# Mutants of a minibinder against a cysteine methyltransferase

The target was a cysteine methyltransferase from Gammaproteobacteria.

Target sequence: MGRGPSRRAAQSESNGRSSQTAGEPLAPEERVWQIVAAIPRGRVATYGQIAALAGMPRHARLVGRTLSRLPAGSRLPWHRVVNAGMRLSPRGDDRGMLEQRRRLEREGVTFVGPRIPRDHLWDSA

Starting binder sequence: MTRRERLERERDRKERAYVRLNDEFFRKYDRASSNRDRNRLLEAFQPRERRHEAALDELDAALAAQ

Predicted starting complex, target first:
Amino acid sequence: MGRGPSRRAAQSESNGRSSQTAGEPLAPEERVWQIVAAIPRGRVATYGQIAALAGMPRHARLVGRTLSRLPAGSRLPWHRVVNAGMRLSPRGDDRGMLEQRRRLEREGVTFVGPRIPRDHLWDSA
Amino acid sequence: MTRRERLERERDRKERAYVRLNDEFFRKYDRASSNRDRNRLLEAFQPRERRHEAALDELDAALAAQ
């Protein structure tokens, strides 16, 4: 019953009259989502690289927090984001790191000890 | 106290200051009520973030030379 108006409102905002055009800029988190979605399979990007591409250099911690808050079923390829040392960062706990490694290995990423070789780094420039 | 020890203590102080700066950022960021304000905070903190990173980089370089 109370869901009918929200469907119409959502449709209106998708028509290109969204607040993003008229006066509300994208949230920093939304810019992060867009950039992370673009990381190719088998490639990785650092938190700092994502932050710079999102127009917020030096705010890699906000990138990390944005990714840590994704729901468990998210299809965003958060596993392709690594720290500046080309190593995994905990996404809440050690289970998150093991899952991240598993996904990267399935994509053909090789590890040298705890580190990913830089030839897997996304060439986004 | 040795030069290395002085540099290590100074680096620890700068690292703690950087942690405090980050905590301040997120407190303000979480209170912001609009994306314009959030983006303004990002821009406002950039010079302070840059100064902290530069200071830590200098100390890391000095320690590596020891």
């Amino acid at each position: 019953m109370g869901r009918g108006p929200s469907r119409r409102a959502a449709q209106s905002e998708s028509n290109g009259r969204s607040s993003q055009t008229a006066g509300e800029p994208l949230a920093p988190e939304e810019r992060v989502w867009q950039i992370v979605a673009a990381i190719p399979r088998g490639r990785v990007a650092t938190y700092g690289q994502i932050a710079a591409l999102a127009g917020m250099p030096r705010h890699a911690r906000l990138v990390g927090r944005t990714l840590s808050r994704l729901p468990a079923g998210s299809r965003l390829p958060w596993h392709r984001v690594v720290n500046a040392g080309m190593r995994l960062s905990p996404r809440g706990d050690d289970r998150g790191m093991l899952e991240q490694r598993r996904r990267l290995e399935r994509e053909g990423v090789t590890f040298v000890g705890p580190r990913i070789p830089r030839d897997h780094l996304w060439d986004s420039a | 106290m040795t030069r290395r020890e002085r540099l290590e203590r100074e680096r620890d102080r700068k690292e703690r200051a950087y942690v405090r700066l980050n905590d301040e950022f997120f407190r303000k960021y979480d209170r912001a009520s609009s994306n314009r304000d959030r983006n303004r905070l990002l821009e406002a903190f950039q010079p302070r973030e840059r100064r902290h990173e530069a200071a830590l980089d200098e100390l890391d370089a000095a320690l590596a030379a020891q």

All structures and outcomes below were computed, and none was tested by experiment.

## Mutant 1: F25L, D30Y, R50L

With F25L, D30Y and R50L, the binder was predicted to bind far worse than the starting design. Binder Phe25 had rested against target His59, Asp30 had formed a salt bridge with target Arg65, and Arg50 had lain beside target Arg58. The mutant could not be placed reliably. Losing the aromatic ring and salt bridge may have outweighed any relief of repulsion between the arginines.

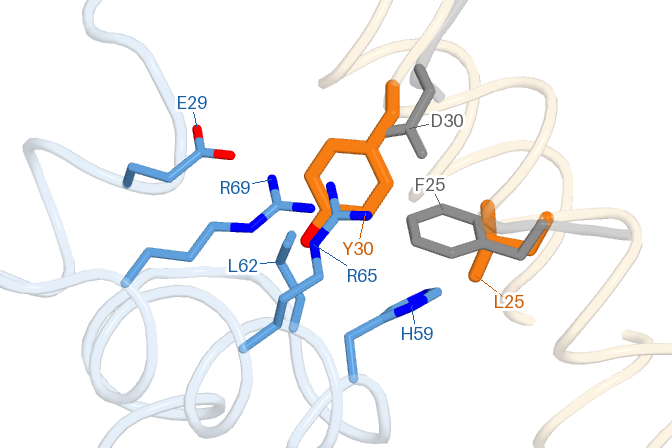
D30Y and F25L overlaid on the earlier pose near target His59 and Arg65, with old side chains gray, new ones orange and target residues blue. Only one of the repeated predictions is pictured each time, with dashes for its possible hydrogen bonds; a bond that most other predictions lack is treated as absent in the text.

## Mutant 2: D30T, Q46F

D30T with Q46F was predicted to be very harmful, and no dependable binding mode emerged. Threonine lacked the charge to pair with target Arg65, while phenylalanine could not replace the hydrogen bond from binder Gln46 to the backbone of target Pro57. Either loss might have mattered.

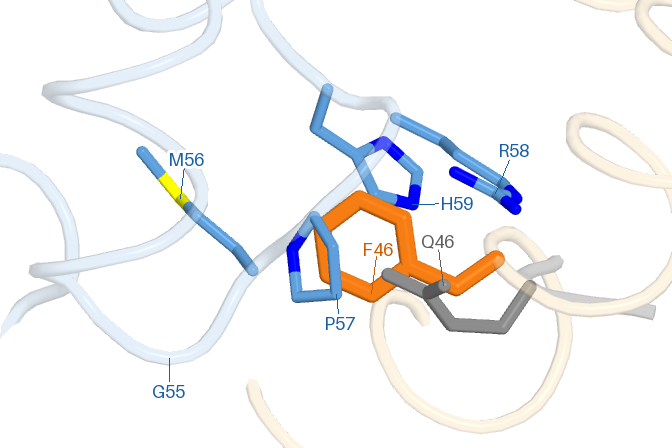
Q46F overlaid on the earlier pose, beside target Pro57, Arg58 and His59.

## Mutant 3: N22E, N35S, R36A

This mutant combined N22E, N35S and R36A and was predicted to bind worse. Binder Asn35 had nestled along the target loop from Glu24 to Ala27, hydrogen bonding to Glu24 and the Pro25 backbone, while binder Asn22 had met target Arg61. The binder now sat differently, with Glu22 forming a salt bridge to target Arg87 and Ser35 a hydrogen bond to target Asp94. These new contacts apparently did not make up for the old ones.

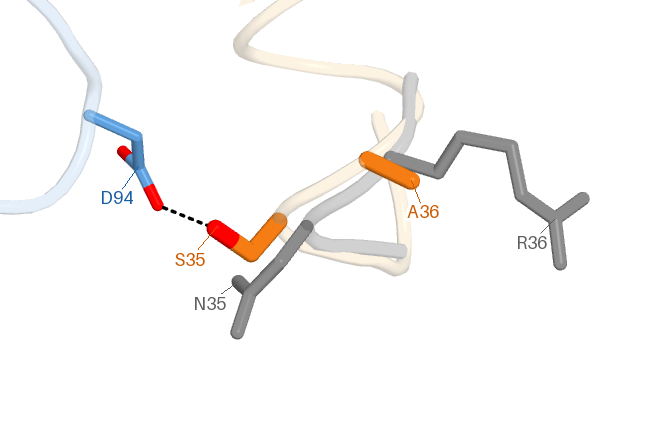
N35S and R36A with target Asp94, the old binder superimposed on the new pose.

## Mutant 4: D30V, L42I, F45I

Together, D30V, L42I and F45I were predicted to be very harmful, leaving the binder's position uncertain. Binder Leu42 had fitted against target Pro28, Met56 and His59, and Phe45 had grazed that histidine. Isoleucine, which branches nearer the backbone, may have fitted poorly, although the salt bridge from binder Asp30 was removed too.

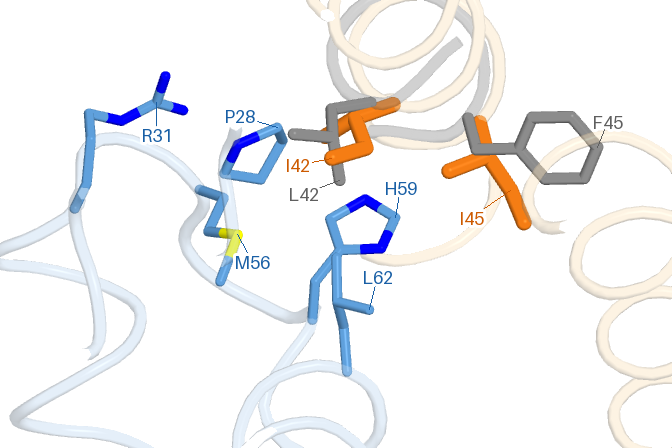
L42I and F45I overlaid on the earlier pose, near target Pro28, Met56 and His59.

## Mutant 5: L42F, D60E

The mutant carrying L42F and D60E was predicted to bind better and became the working design. On the binder's second helix, Phe42 kept leucine's packing with target Pro28, Met56 and His59 and also reached Leu62. Its backbone no longer hydrogen bonded to His59, and binder Gln46 lost its packing against target Pro57. Binder position 60 made no lasting contact before or after, so fuller coverage of this largely nonpolar patch was the likelier explanation, though neither change was tested alone.

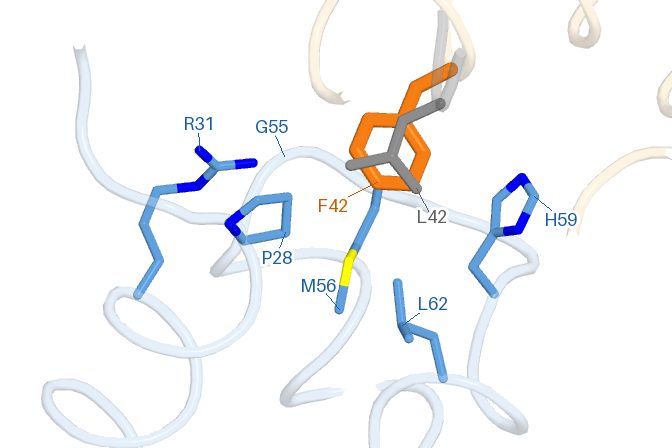
L42F among target Pro28, Met56, His59 and Leu62.

## Mutant 6: N22Q, N35D, F42L

Against the new working design, N22Q, N35D and F42L were predicted to be very harmful. No trustworthy complex resulted. Leucine gave up the ring that had reached target Leu62, and binder Asp35 would have brought a negative charge beside target Glu24. Binder Asn22 had made only light contact.

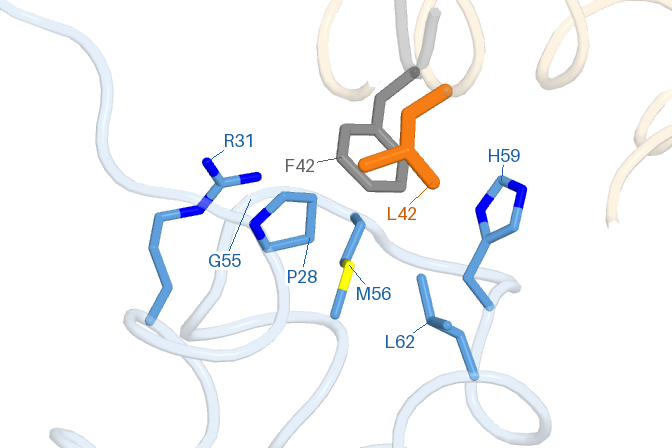
F42L with target Pro28, Met56, His59 and Leu62.

## Mutant 7: V19N, N35S

Predicted binding was far worse after V19N and N35S, and the binder found no clear position. Its Val19 had made no consistent target contact, so suspicion fell on Ser35, which was perhaps too short to reproduce asparagine's hydrogen bonds to the target loop.

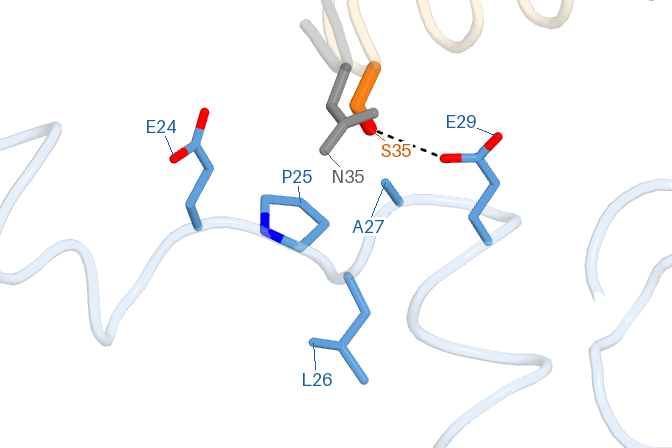
N35S beside target Glu24, Pro25, Leu26 and Ala27.

## Mutant 8: R3E, V19N, E49L

The changes R3E, V19N and E49L were predicted to be very harmful as a set. Of the binder residues replaced, only Glu49 had engaged the target steadily, through packing and a hydrogen bond with His59. Leucine could not supply that bond, but without a reliable structure the cause remained open.

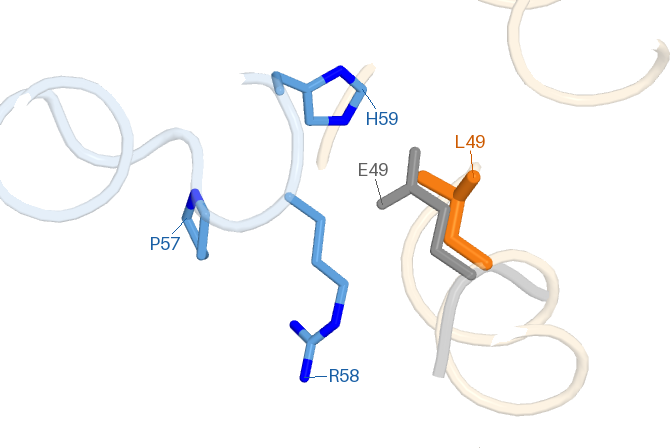
E49L overlaid on the earlier pose, near target Arg58 and His59.

## Mutant 9: N22E, F26L, F42L

A binder with N22E, F26L and F42L was predicted to bind far worse and had no well-defined placement. Its Phe26 had lain against target Arg61, Leu62 and Arg65, and its Phe42 had also met Leu62. Shrinking both rings probably thinned the packing that the two helices brought to this surface.

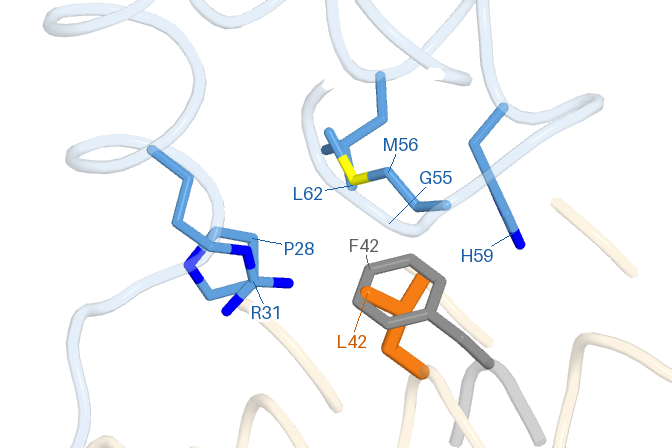
F42L facing target Pro28, Met56 and Leu62.

## Mutant 10: F25I, F42V

Pairing F25I with F42V was predicted to be very harmful. Both binder phenylalanines had contacted target His59, and the smaller, branched replacements presumably could not cover the same area. The modelled complex was too uncertain to confirm this.

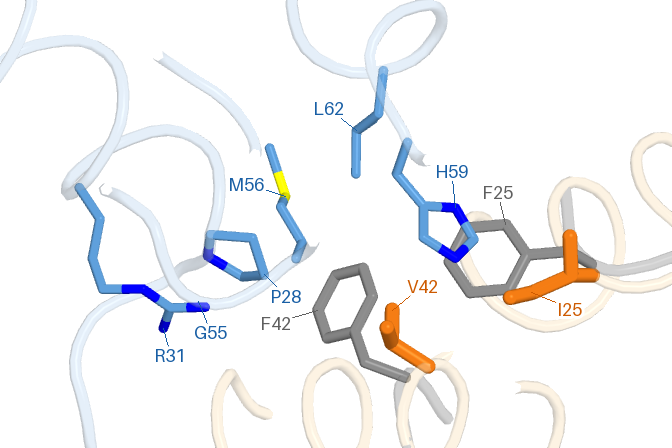
F42V and F25I overlaid on the earlier pose, around target Pro28, His59 and Leu62.

## Mutant 11: F26V, F42D, E53Q

F26V, F42D and E53Q gave a mutant predicted to bind far worse, with no settled orientation. Binder Asp42 would have pressed a charge against a mostly nonpolar patch, which is usually costly. The binder also lost the Phe26 ring and the salt bridge from Glu53 to target Arg58.

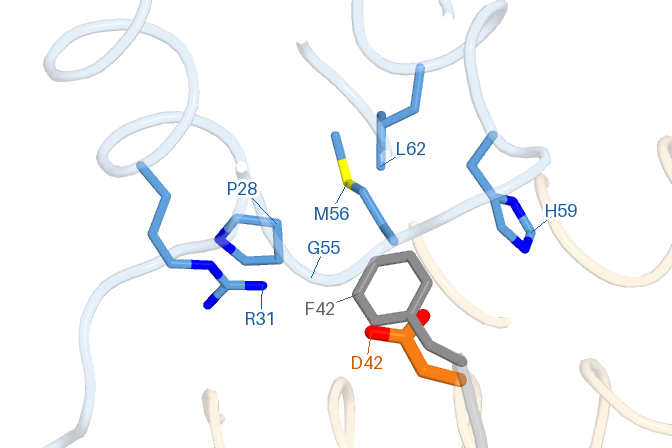
F42D overlaid on the earlier pose, among target Pro28, Met56 and Leu62.

## Mutant 12: N35S, R36A, F42R

The combination of N35S, R36A and F42R was predicted to be very harmful, and the binding mode was unresolved. Binder Arg36 had only brushed target Pro25. Likelier causes were a weakened hold on the target loop at binder position 35 and a charge replacing the ring at position 42.

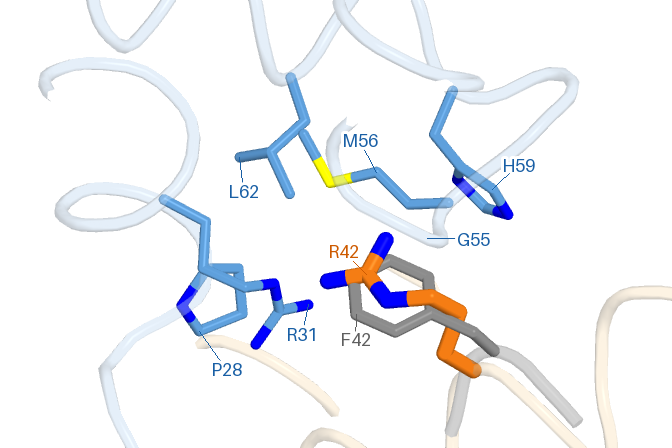
F42R overlaid on the earlier pose, near target Pro28, Arg31 and Met56.

## Mutant 13: R11Y, V19N, E49L

With R11Y, V19N and E49L, the binder was predicted to bind far better, and this mutant became the working design. Binder Asn19 gained a hydrogen bond to target Arg65. Tyr11 lightly touched target Arg61, where the arginine had made no steady contact, and Leu49 only skimmed target His59.

The whole binder shifted. Its Tyr18 now met target Arg61 and hydrogen bonded to the Leu62 backbone, and its Asn22 lay against target Arg65. In exchange, binder Phe25 left target His59, Phe26 left target Arg61, and Tyr29 lost a hydrogen bond to target Glu29.

Mutant 8 had shared V19N and E49L, so the difference between them lay in having R11Y rather than R3E. Tyr11 may have favored the shift, or Glu3 may have hindered it; the direct contacts did not explain so large a gap.

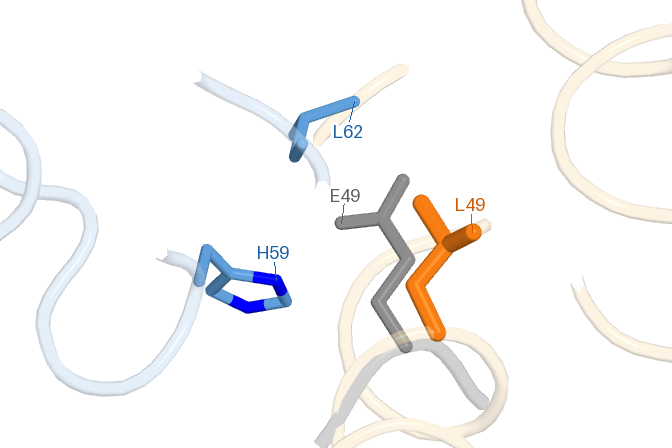
E49L near target His59 and Leu62, the old binder superimposed on the new pose.

## Mutant 14: F26R, N39D, R50F

Made on this working design, F26R, N39D and R50F were predicted to be very harmful and yielded no credible placement. Binder Phe26 had contacted target Glu29, Leu62 and Arg69, so arginine there risked repulsion from Arg69. Binder Asn39 had hydrogen bonded to target Arg31 and the Leu26 backbone, and aspartate lacked its donor group. Binder Arg50 had rested against target Arg58.

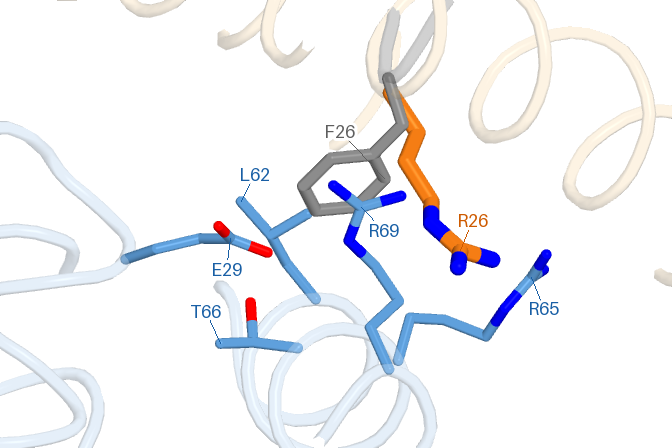
F26R overlaid on the earlier pose, near target Glu29, Leu62 and Arg69.

## Mutant 15: E15N, N39E, F42L

After E15N, N39E and F42L, the binder was predicted to bind far worse and could not be positioned with confidence. Its Glu15 had been marginal, just reaching target Arg91. More plausibly, the longer, charged Glu39 disrupted hydrogen bonding to the target loop, the smaller Leu42 loosened the packing, or both.

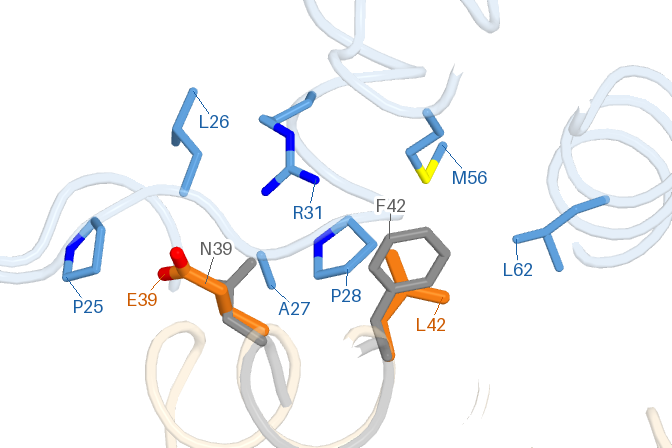
F42L and N39E overlaid on the earlier pose, near target Leu26, Pro28 and Arg31.

## Mutant 16: L49Y, R50M

L49Y with R50M was predicted to be harmless but about neutral, so the working design was kept. Binder Tyr49 leaned on target His59 and Leu62, and Met50 contacted target His59 as well as Arg58. Meanwhile, binder Gln46 traded its hydrogen bond to His59 for packing, Phe25 left target Leu62, and Glu53 lost a hydrogen bond to the target Ala60 backbone. Gains and losses seemed to cancel.

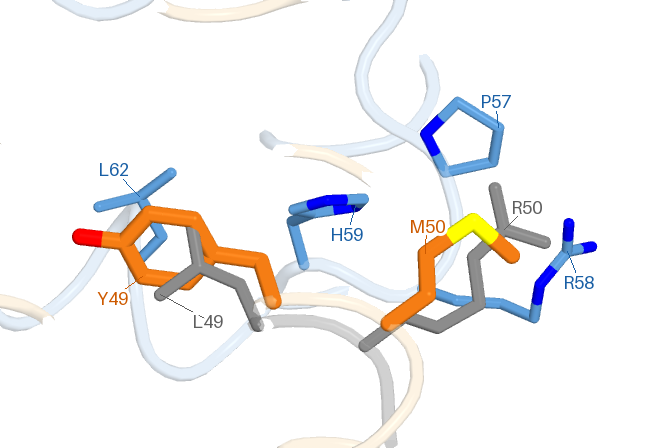
R50M and L49Y beside target Arg58, His59 and Leu62.

## Mutant 17: D30A, N35S

D30A and N35S were jointly predicted to be very harmful, with no convincing complex. Alanine removed the salt bridge from binder Asp30, whose partner was now target Arg69. Serine probably weakened the network between binder Asn35 and target Glu24, Pro25 and Glu30.

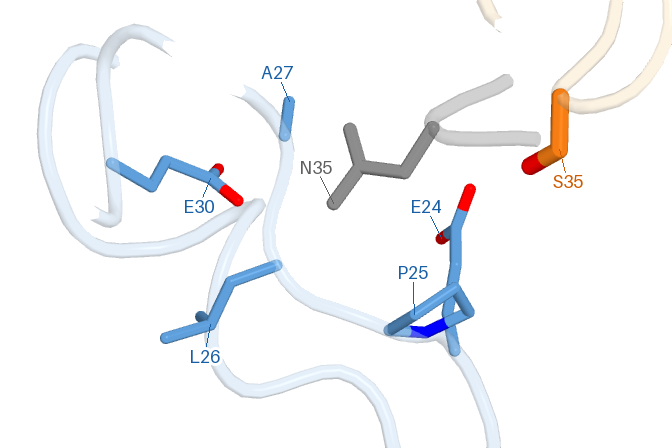
N35S overlaid on the earlier pose, near target Glu24, Pro25 and Glu30.

## Mutant 18: N35S, F42L

The N35S and F42L mutant was predicted to bind far worse. Both binder positions left their former partners: Ser35 hydrogen bonded to target Asp94, and Leu42 lay against target Pro90, Asp93, Asp94 and Met97. The move suggested that Asn35, Phe42 or both had helped hold the binder at its site.

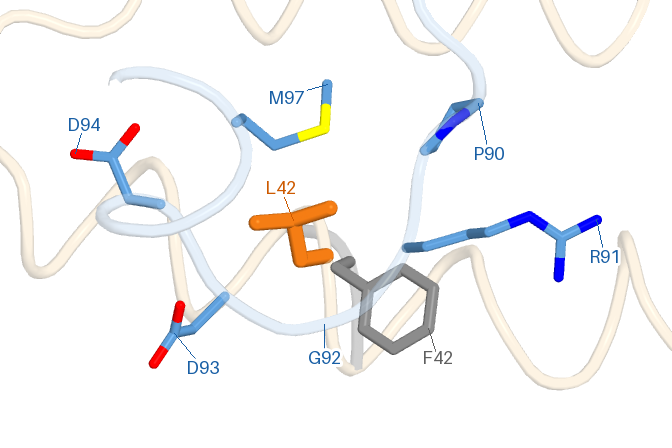
F42L near target Pro90, Asp94 and Met97, the old binder superimposed on the new pose.

## The final design: R11Y, V19N, L42F, E49L, D60E

Mutant 13, which included the changes from mutant 5, was the best overall. It was predicted to bind far better than the start, with a confidently modelled interface.

Final binder sequence: MTRRERLEREYDRKERAYNRLNDEFFRKYDRASSNRDRNRLFEAFQPRLRRHEAALDELEAALAAQ

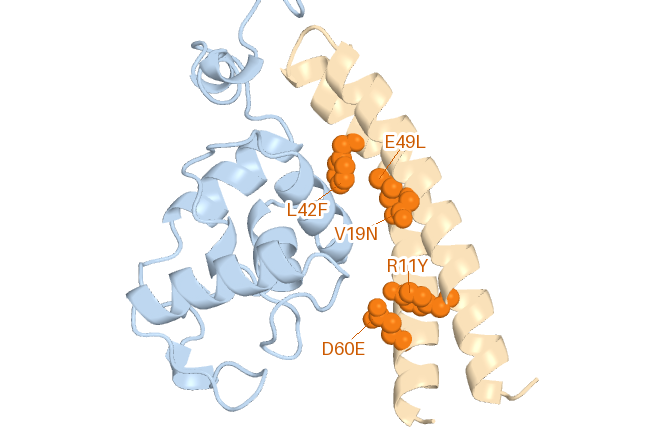
The final complex, with the target pale blue, the binder pale orange and side chains that differ from the start as orange spheres.

## What the predictions favored

The predictions favored aromatic binder residues over the target patch of Pro28, Met56, His59 and Leu62: Phe42 spanned it, supported by Phe25, Phe26 and Tyr29. Beside it, they favored neutral amides at binder positions 35 and 39, where asparagines hydrogen bonded to the target loop's backbone.

The target's arginines were best met by acidic and polar side chains. Target Arg61 paired with binder Glu53, Asp57 and Glu60, flanked by Tyr18 and Leu56. Target Arg65 engaged binder Asn19 and Asp23, and target Arg69 paired with binder Asp30. This arrangement appeared when Tyr11, Asn19 and Leu49 were introduced together. Binder positions 49 and 50 also tolerated tyrosine and methionine as a pair.

The predictions disfavored smaller or charged residues at binder positions 26 and 42, loss of the ring at 25, serine or aspartate at 35, acids at 39, and removal of Asp30. Every mutant carried several changes, so each of these preferences remained an inference.